Shaping an antibody interface against a Nocardiopsaceae metalloprotease-like domain

The chemical problem at this site is its mixed character. A helix rich in carboxylates lies beside a largely nonpolar strand, so a binder has to deal with charged groups, hydrocarbon and exposed backbone in one patch. The target is the minimal metalloprotease (MMP)-like domain of a predicted Zn-dependent protease from Nocardiopsaceae, and the binder is an antibody Fv.

Target sequence: MDSEAMDLDAFEELVSRAYAALPPWVQRSMADVALLVGDRPSSSPGPGRLLLGCFVGVPRTRRGRRVPGSPPDRIELYRVPILRVCRSREEVEAKVSMVLRHEIGHALGIGEERLRELGY

Starting Fv: VH: QVQLQQSGPRLVRPSQTLSLTCAISGDSILNFLISWSWIRQSPSRGLEWLGRTRAREEWYNDYAVSVKSRITVNPDTSRNQFTLQLNSVTPEDTALYYCARGLRPPGGPSFNLFDYWGQGTLVTVSS VL: QSALTQPASVSGSPGQSITISCTGTSSDIGRYDYVNWYQQHPDKAPKVLLYEVSKRPSGVSSRFSGSKSGNTASLTISGLQAEDQADYHCSSLTTSKLVVFGGGTKLTVL

In silico complex, binder last:
């Protein structure tokens, strides 16, 4: 979809609904992880790649390696890349849910292979 | 247990800047589902929403039209707190000032539900 | 003045029902179902009583109910009790996505 088809405000509303639909135990386990929404990643993901979301921090399975004074862990979702890979609002809704679950998997320390097995 | 603890001076002279701080415990200032607001209360005006800050790509602020030219709300992530600055105060700015956490309803367009409030700070503006 | 209009005061006897109105415009109450009610006892911060017109948070008695018609929202308190004596504030989202409050209503319980 064109980036003008859904502005950042509408995208935030959609993400907020998707997050609220997650099981309560997931939301509780993410209580110390910030959730941010923006237009684009601050760094290029590399040639030919789109970064739809990102986890920045230390996965839960590696907590003992957290450096004191580090910024809070966070998940970021990116509007423009997500819209680019979708053809309709319904596809955007589904994609946001999938990206959100994938980034939560990274926060919990679940690898890419495991995420695919869980249908994220 | 989210708690909002306010601090700042209770007496400010006209034309000066009113500054208040709200420290947050039991929650993080970083979360796109949440905004952080200042609200004041006076007998003549009741509750009056002044403005908010919220996390986005960068911090994003919204201000009430009535104070927009004089207000700044500043987040401080390192201290998990946010501040109010209201410039060029007059006696009409005398009020009980609250900080409050604002929630975005799921799928909602804004942060309109204030579920946790600070204890309040009565600020008197007089010479 | 406040953007939303509430009666300055309402009174009732224990056991009665009372209603507090909150009237706005098509640019706030008439546009959205994001009308909230707050209860405020003396020397205390407001607390959420109702949200999204009629929803009750956990721990709020079912004696408190809310409704909306056109540009007017209503809070109804049934089975009035002494501890209901407080100030009541309504709020709404505006079309500019800002927040406006009513002027507040003092409820006196005889």
């Amino acid at each position: 979809m064109d980036s003008e088809a859904m502005d950042l405000d509408a995208f935030e509303e959609l993400v907020s609904r998707a997050y609220a639909a997650l099981p309560p135990w997931v939301q509780r386990s993410m209580a110390d992880v910030a959730l941010l929404v923006g237009d684009r990643p601050s760094s290029s993901p590399g040639p030919g790649r789109l970064l739809l979301g990102c986890f920045v921090g230390v996965p839960r399975t590696r907590r003992g390696r957290r450096v004191p004074g580090s910024p809070p862990d966070r998940i970021e979702l990116y509007r423009v890349p997500i819209l680019r890979v979708c053809r309709s609002r319904e596809e955007v809704e589904a994609k946001v849910s999938m990206v959100l679950r994938h980034e939560i998997g990274h926060a919990l320390g679940i690898g890419e292979e495991r995420l695919r097995e869980l249908g994220y | 247990q989210v708690q909002l603890q306010q601090s700042g001076p209770r007496l400010v002279r006209p034309s000066q800047t009113l500054s208040l701080t709200c420290a947050i415990s039991g929650d993080s200032i970083l979360n796109f589902l949440i905004s952080w607001s200042w609200i004041r209360q006076s007998p003549s005006r009741g509750l009056e929403w002044l403005g908010r800050t919220r996390a986005r790509e960068e911090w994003y602020n919204d201000y009430a039209v009535s104070v927009k030219s004089r207000i700044t709300v500043n987040p401080d992530t390192s201290r998990n707190q946010f501040t109010l600055q209201l410039n060029s105060v007059t006696p009409e700015d005398t009020a009980l000032y609250y900080c409050a956490r604002g929630l975005r309803p799921p799928g909602g367009p804004s942060f309109n539900l204030f579920d946790y409030w600070g204890q309040g700070t009565l600020v008197t503006v007089s010479s | 003045q406040s953007a939303l209009t509430q009666p300055a005061s309402v009174s009732g006897s224990p056991g009665q029902s009372i209603t507090i109105s909150c009237t706005g415009t098509s640019s706030d109450i008439g546009r959205y179902d994001y009308v909230n009610w707050y209860q405020q006892h003396p020397d205390k911060a407001p607390k959420v009583l109702l949200y999204e017109v009629s929803k009750r948070p956990s721990g709020v008695s079912s004696r408190f109910s809310g409704s909306k018609s056109g540009n007017t929202a209503s809070l109804t308190i049934s089975g009035l009790q002494a501890e209901d004596q407080a100030d009541y504030h309504c709020s709404s989202l505006t079309t500019s996505k800002l927040v406006v409050f009513g002027g507040g209503t003092k409820l006196t319980v005889l």

All structures here are computed, and the outcomes come from assessing their interfaces rather than from measurement. Numbering is sequential along each chain, with no antibody scheme applied, and binder residues are marked heavy or light.

At the start, heavy Phe32 lies between the target's helix and strand. Heavy Arg54, Arg56 and Arg104 form salt bridges with target Glu12, while heavy Arg56 and light Lys97 pair with target Asp9. Each mutant is compared with the parent sequence, meaning the best design so far.

1. Heavy L33F + heavy E57V + light Y34I. Heavy Leu33 rests against target Ser16 and Tyr19, and light Tyr34 has no lasting contact. Heavy Glu57, in CDR-H2, touches target Gly38 and hydrogen-bonds to the backbone of target Asp39, close to that residue's negative charge. Predicted affinity rises, and this becomes the parent sequence. Heavy Phe33 keeps the same neighbours, while heavy Val57 nestles against target Leu36, Val37, Gly38, Glu76 and Tyr78 and makes a backbone hydrogen bond with target Val37. Trading charge repulsion for strand contact probably outweighs the hydrogen bonds lost elsewhere, though no replacement is tested alone.

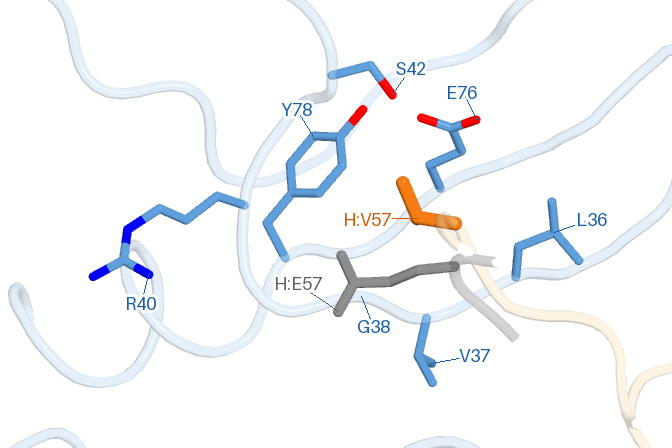
Heavy E57V beside target Leu36, Val37, Glu76 and Tyr78, with the old side chain gray, the new one orange and target residues blue. The close-ups each come from a single predicted structure, whose polar contacts are dashed; the text goes by what most predictions agree on, which may be fewer bonds.

2. Heavy F32M + R54S + G108R. Heavy Phe32 contacts target Glu12, Val15, Ser16, Leu35 and Val37, heavy Arg54 pairs with target Asp9 and Glu12, and heavy Gly108 grazes target Glu13. Predicted affinity is about level, so the parent sequence stays. Heavy Met32 retains target Glu12 and Leu35, but neither heavy Ser54 nor heavy Arg108 finds a steady partner. The contacts do not explain why the losses cost so little, although the remaining arginines may compensate.

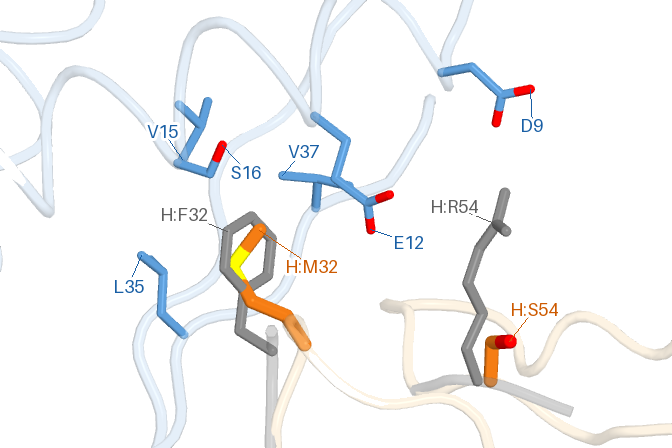
Heavy F32M + R54S with target Asp9, Glu12, Val15 and Leu35.

3. Heavy R56Y + V57Y. Heavy Arg56 lies against target Leu8 and Val37 while pairing with target Asp9 and Glu12, and heavy Val57 holds the strand. The modelled interface deteriorates, and the mutant is dropped. The antibody shifts, leaving heavy Tyr56 on target Val37 and Gly38, and heavy Tyr57 on target Ser42 and Glu76. Lost salt bridges and lost backbone pairing with target Val37 are both plausible causes.

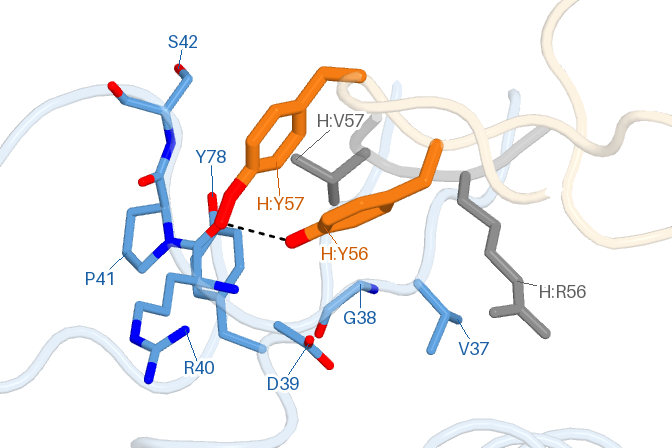
Heavy R56Y + V57Y near target Val37, Gly38, Ser42 and Tyr78.

4. Heavy N31S + V57E + G108S. Heavy Asn31 has no regular partner, heavy Val57 sits on the strand, and heavy Gly108 is just within reach of target Glu13. The combination is expected to hurt badly and is not kept. No reliable binding arrangement emerges, so there are no new contacts to interpret. Returning a carboxylate to the vicinity of target Asp39 and Glu76 is a reasonable suspect.

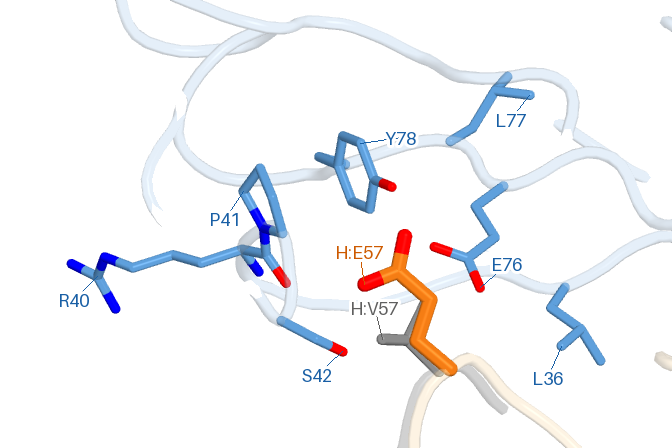
Heavy V57E, laid onto the parent's pose, with target Leu36, Arg40, Glu76 and Tyr78.

5. Heavy R56Y + F111R. Heavy Arg56 bridges to target Asp9 and Glu12, while heavy Phe111 in CDR-H3 only brushes target Glu12. This is a poorer predicted binder, and the parent sequence stands. Heavy Tyr56 keeps the packing on target Leu8 and Val37 and hydrogen-bonds to the same acids. Heavy Arg111 gains a salt bridge to target Glu12 as heavy Arg54 loses its own. Neutral hydrogen bonds may be a weak substitute for charge at heavy position 56, and the added arginine seems merely to displace another.

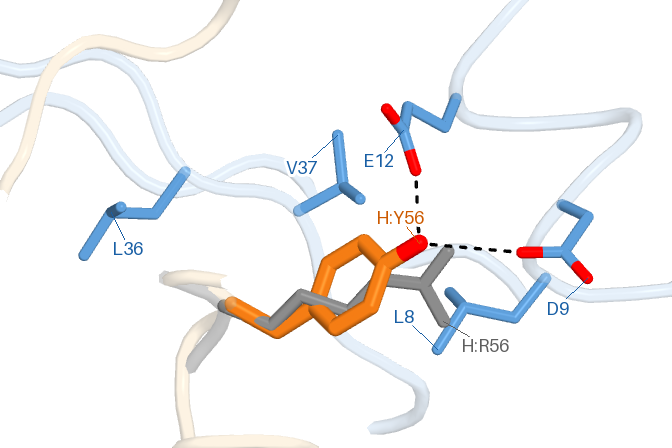
Heavy R56Y with target Leu8, Asp9, Glu12 and Val37.

6. Heavy V57E + heavy G108S + light I34Y. Heavy Val57 covers the strand and target Glu76 and Tyr78, heavy Gly108 skims target Glu13, and light Ile34 has no stable contact. Predicted affinity falls sharply, so nothing carries forward. Heavy Glu57 keeps the backbone bond to target Val37 but gives up most of the packing and again approaches the charge of target Asp39. That supports repulsion as a cause, with the caveat that heavy G108S accompanies the glutamate both here and in mutant 4.

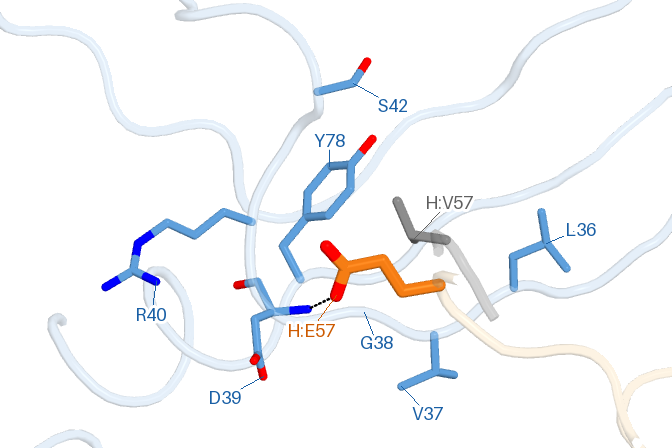
Heavy V57E beside target Val37, Gly38, Asp39 and Tyr78.

7. Heavy I29M + P109I + N112S. None of the original residues, the first in CDR-H1 and the others in CDR-H3, touches the target consistently. The modelled interface improves, making this the new parent sequence. Heavy Ile109 now leans on target Glu13, while heavy Met29 and Ser112 remain out of contact. The heavy Gly108 backbone bonds to target Ser16, heavy Arg104 adds packing against target Glu12, and light Lys97 pairs with target Glu13. Removing proline's backbone constraint may let CDR-H3 settle against the helix, but the credit belongs to the set.

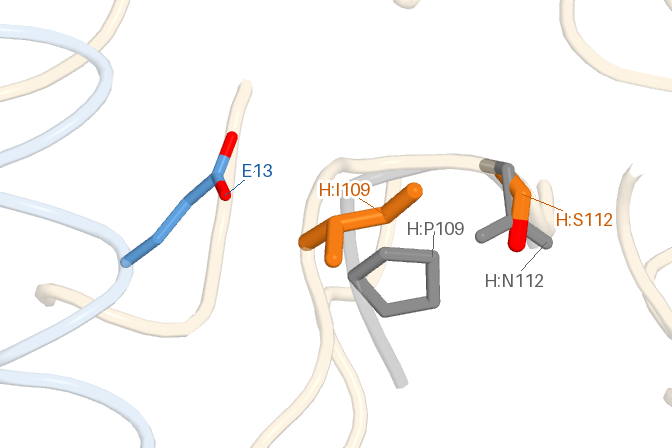
Heavy P109I + N112S near target Glu13, with the previous binder laid onto the new pose.

8. Heavy F33L + R104Q + G107K. Heavy Phe33 touches target Tyr19, heavy Arg104 packs and pairs with target Glu12, and the heavy Gly107 backbone bonds to target Ser16 in this parent. These replacements are predicted to destabilize the complex greatly and are discarded. Heavy Leu33 contacts target Ser16 instead, heavy Gln104 and Lys107 make no sustained contact, and heavy Gly108 also loses its bond to target Ser16. CDR-H3 probably loosens from the helix, even though its net charge is unchanged.

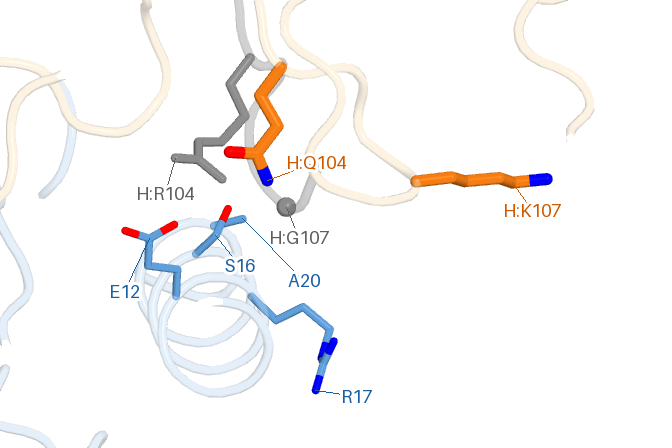
Heavy R104Q + G107K with target Glu12, Ser16, Arg17 and Ala20.

9. Heavy F32P + Y60A + I109L. Heavy Phe32 spans target Glu12, Val15, Ser16 and Leu35, heavy Tyr60 has no steady contact, and heavy Ile109 meets target Glu13. The result is a far poorer predicted binder, leaving the parent sequence in place. Heavy Pro32 reaches only target Ala34, heavy Ala60 and Leu109 are unengaged, and the bond from heavy Gly108 to target Ser16 disappears. Methionine is tolerated at heavy position 32 in mutant 2, so proline's short reach or rigid backbone may matter more than the missing aromatic ring.

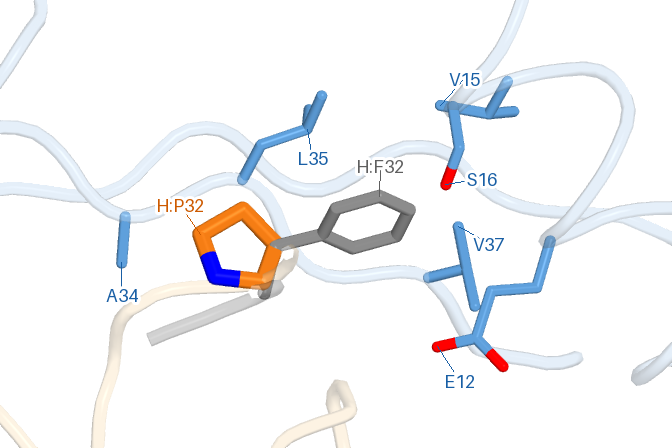
Heavy F32P among target Glu12, Val15, Ser16, Ala34 and Leu35.

10. Heavy V57S + light L93Y. Heavy Val57 packs along the strand and bonds to target Val37, while light Leu93 in CDR-L3 has no persistent partner. The pair is expected to make little difference, and the parent sequence is retained. Heavy Ser57 touches target Asp39, and light Tyr93 stays uninvolved. CDR-H1 takes up more of the strand: heavy Leu30 meets target Leu36, heavy Asn31 meets target Ala34, and heavy Phe32 forms a backbone bond with target Leu35. This may offset the lost valine contacts, and serine brings no repelling charge.

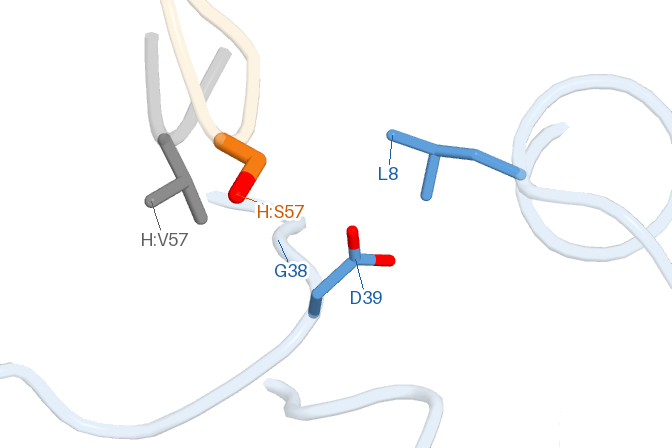
Heavy V57S with target Leu8, Gly38 and Asp39, the previous binder laid onto the new pose.

11. Heavy L30D + R104H + G107K. Heavy Leu30 lightly touches target Ala34 and Pro72, heavy Arg104 pairs with target Glu12, and heavy Gly107 bonds to target Ser16. The modelled interface deteriorates severely, and the mutant is set aside. Heavy Asp30 remains peripheral, heavy His104 only grazes target Ser16, and the backbone bonds from heavy positions 107 and 108 vanish. Mostly neutral histidine probably cannot stand in for arginine, but as in mutant 8, its effect cannot be separated from that of heavy G107K.

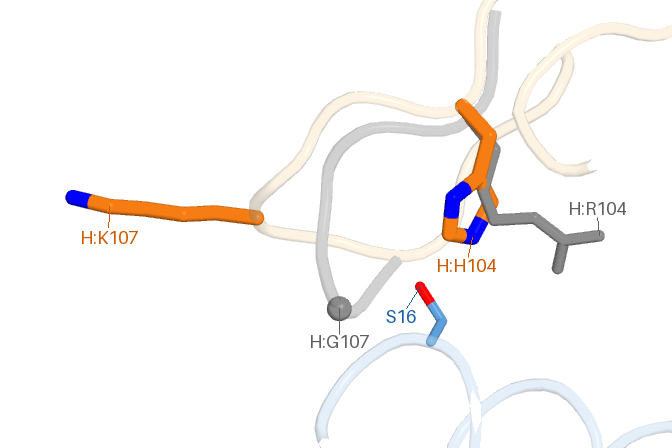
Heavy R104H + G107K near target Ser16, with the previous binder laid onto the new pose.

12. Heavy N31S + I34T. Neither heavy Asn31 nor heavy Ile34, both in CDR-H1, has a lasting target contact. Together the replacements are predicted to stabilize the complex, and they join the parent sequence. Heavy Ser31 just reaches target Ala34, and heavy Thr34 has no steady partner. These contacts do not account for the gain, though an effect on loop shape is possible.

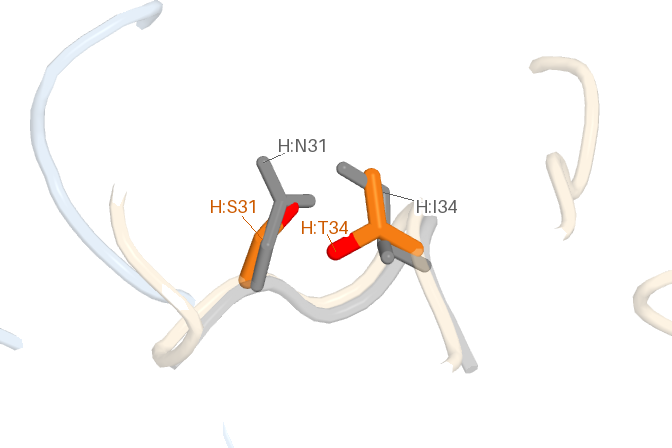
Heavy N31S + I34T, with no target residue close enough to be drawn.

13. Heavy S31T + V57A + I109R. Heavy Ser31 brushes target Ala34, heavy Val57 lies on the strand, and heavy Ile109 rests on target Glu13. Predicted affinity falls steeply, so the parent sequence is unchanged. Heavy Thr31 has no stable contact, and heavy Ala57 keeps the backbone bond without the packing. Heavy Arg109 scarcely reaches target Glu13, and heavy Gly108 loses its bond to target Ser16. Since serine is tolerated at heavy position 57, small size alone is an unlikely explanation, and weakening strand and helix contacts together seems more plausible.

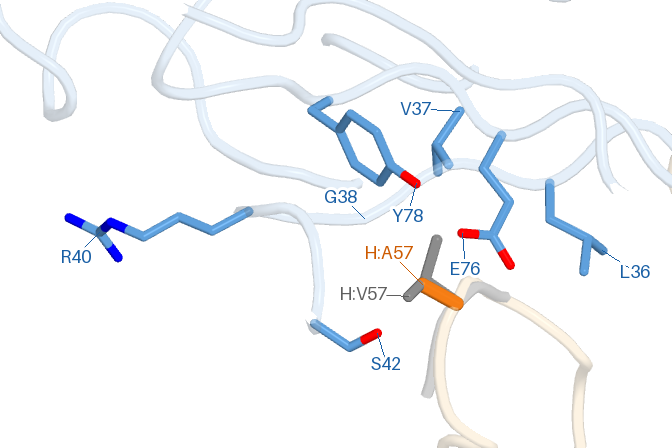
Heavy V57A with target Leu36, Val37, Glu76 and Tyr78.

14. Heavy F33Y + R56I + G107L. Heavy Phe33 contacts target Tyr19, heavy Arg56 pairs with target Asp9 and Glu12, and heavy Gly107 bonds to target Ser16. This set is expected to hurt a great deal and is left behind. The antibody cannot be placed with confidence. Losing the arginine's charge or the glycine's flexibility could be responsible, but that is conjecture.

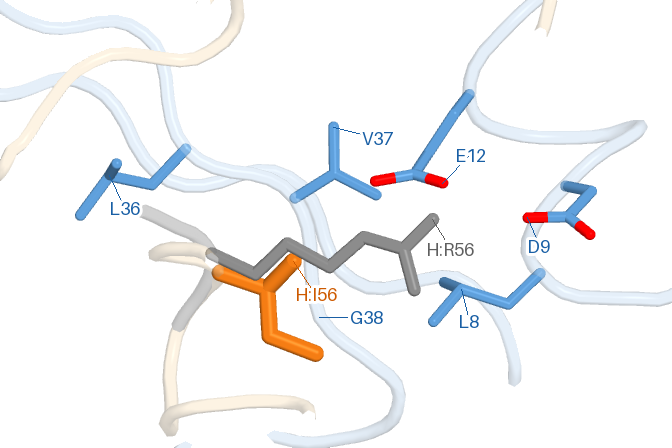
Heavy R56I with target Leu8, Asp9, Glu12 and Val37.

15. Heavy S28W + R54H + R56L. Heavy Ser28 makes glancing contact with target Pro72, while heavy Arg54 and Arg56 each pair with target Asp9 and Glu12. A much poorer predicted binder results, and it is not adopted. Again there is no trustworthy pose. Stripping positive charge from CDR-H2 opposite an acidic patch is the likeliest cause, although the bulky tryptophan could contribute.

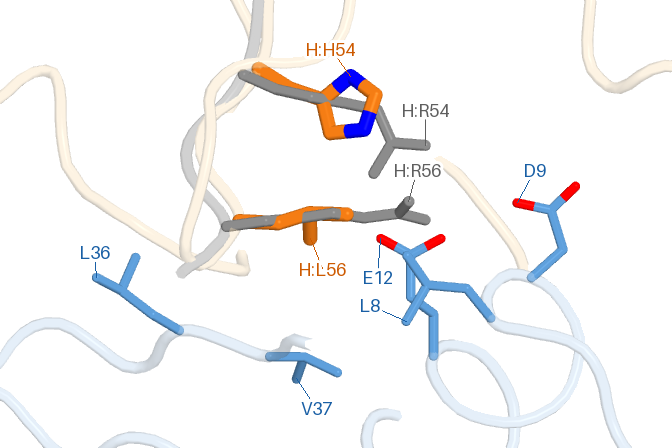
Heavy R54H + R56L with target Leu8, Asp9, Glu12 and Val37.

The best design overall is mutant 12, a far better predicted binder than the starting Fv, with a confidently modelled interface. It carries heavy I29M + N31S + L33F + I34T + E57V + P109I + N112S and light Y34I.

Final Fv: VH: QVQLQQSGPRLVRPSQTLSLTCAISGDSMLSFFTSWSWIRQSPSRGLEWLGRTRARVEWYNDYAVSVKSRITVNPDTSRNQFTLQLNSVTPEDTALYYCARGLRPPGGISFSLFDYWGQGTLVTVSS VL: QSALTQPASVSGSPGQSITISCTGTSSDIGRYDIVNWYQQHPDKAPKVLLYEVSKRPSGVSSRFSGSKSGNTASLTISGLQAEDQADYHCSSLTTSKLVVFGGGTKLTVL

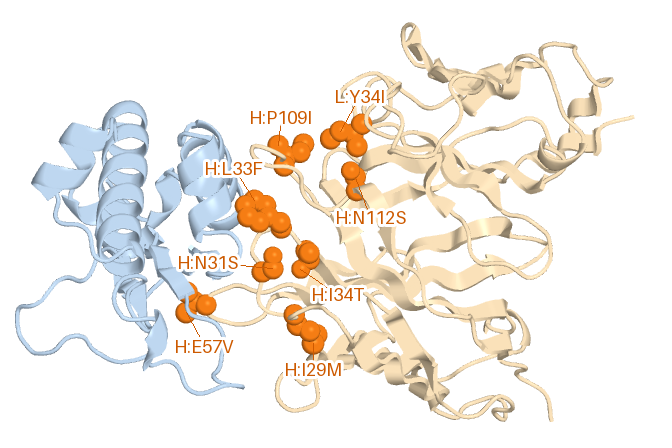
The whole final complex, with the target pale blue, the binder pale orange and side chains that differ from the start shown as orange spheres.

The predictions favor well-placed positive charge against the target's acidic helix. Heavy Arg56 serves target Asp9 and Glu12, and heavy Arg104 serves target Glu12. Every mutant replacing either fares worse, always alongside other replacements, whereas heavy Arg54 looks more dispensable. Further along the helix, they favor glycines at heavy positions 107 and 108 for backbone bonds to target Ser16, with heavy Ile109 and light Lys97 at target Glu13.

Nonpolar side chains complete the preferred interface: a large one at heavy position 32 between helix and strand, heavy Phe33 on target Tyr19, and heavy Leu30 on target Ala34, Leu36 and Pro72. Heavy position 57 suits a compact, uncharged residue, with valine giving the fullest strand contact and serine tolerated in one combination. The models argue against glutamate or tyrosine there, proline at heavy position 32, bulky residues at heavy position 107, and giving up an established salt bridge for a positive charge somewhere nearby.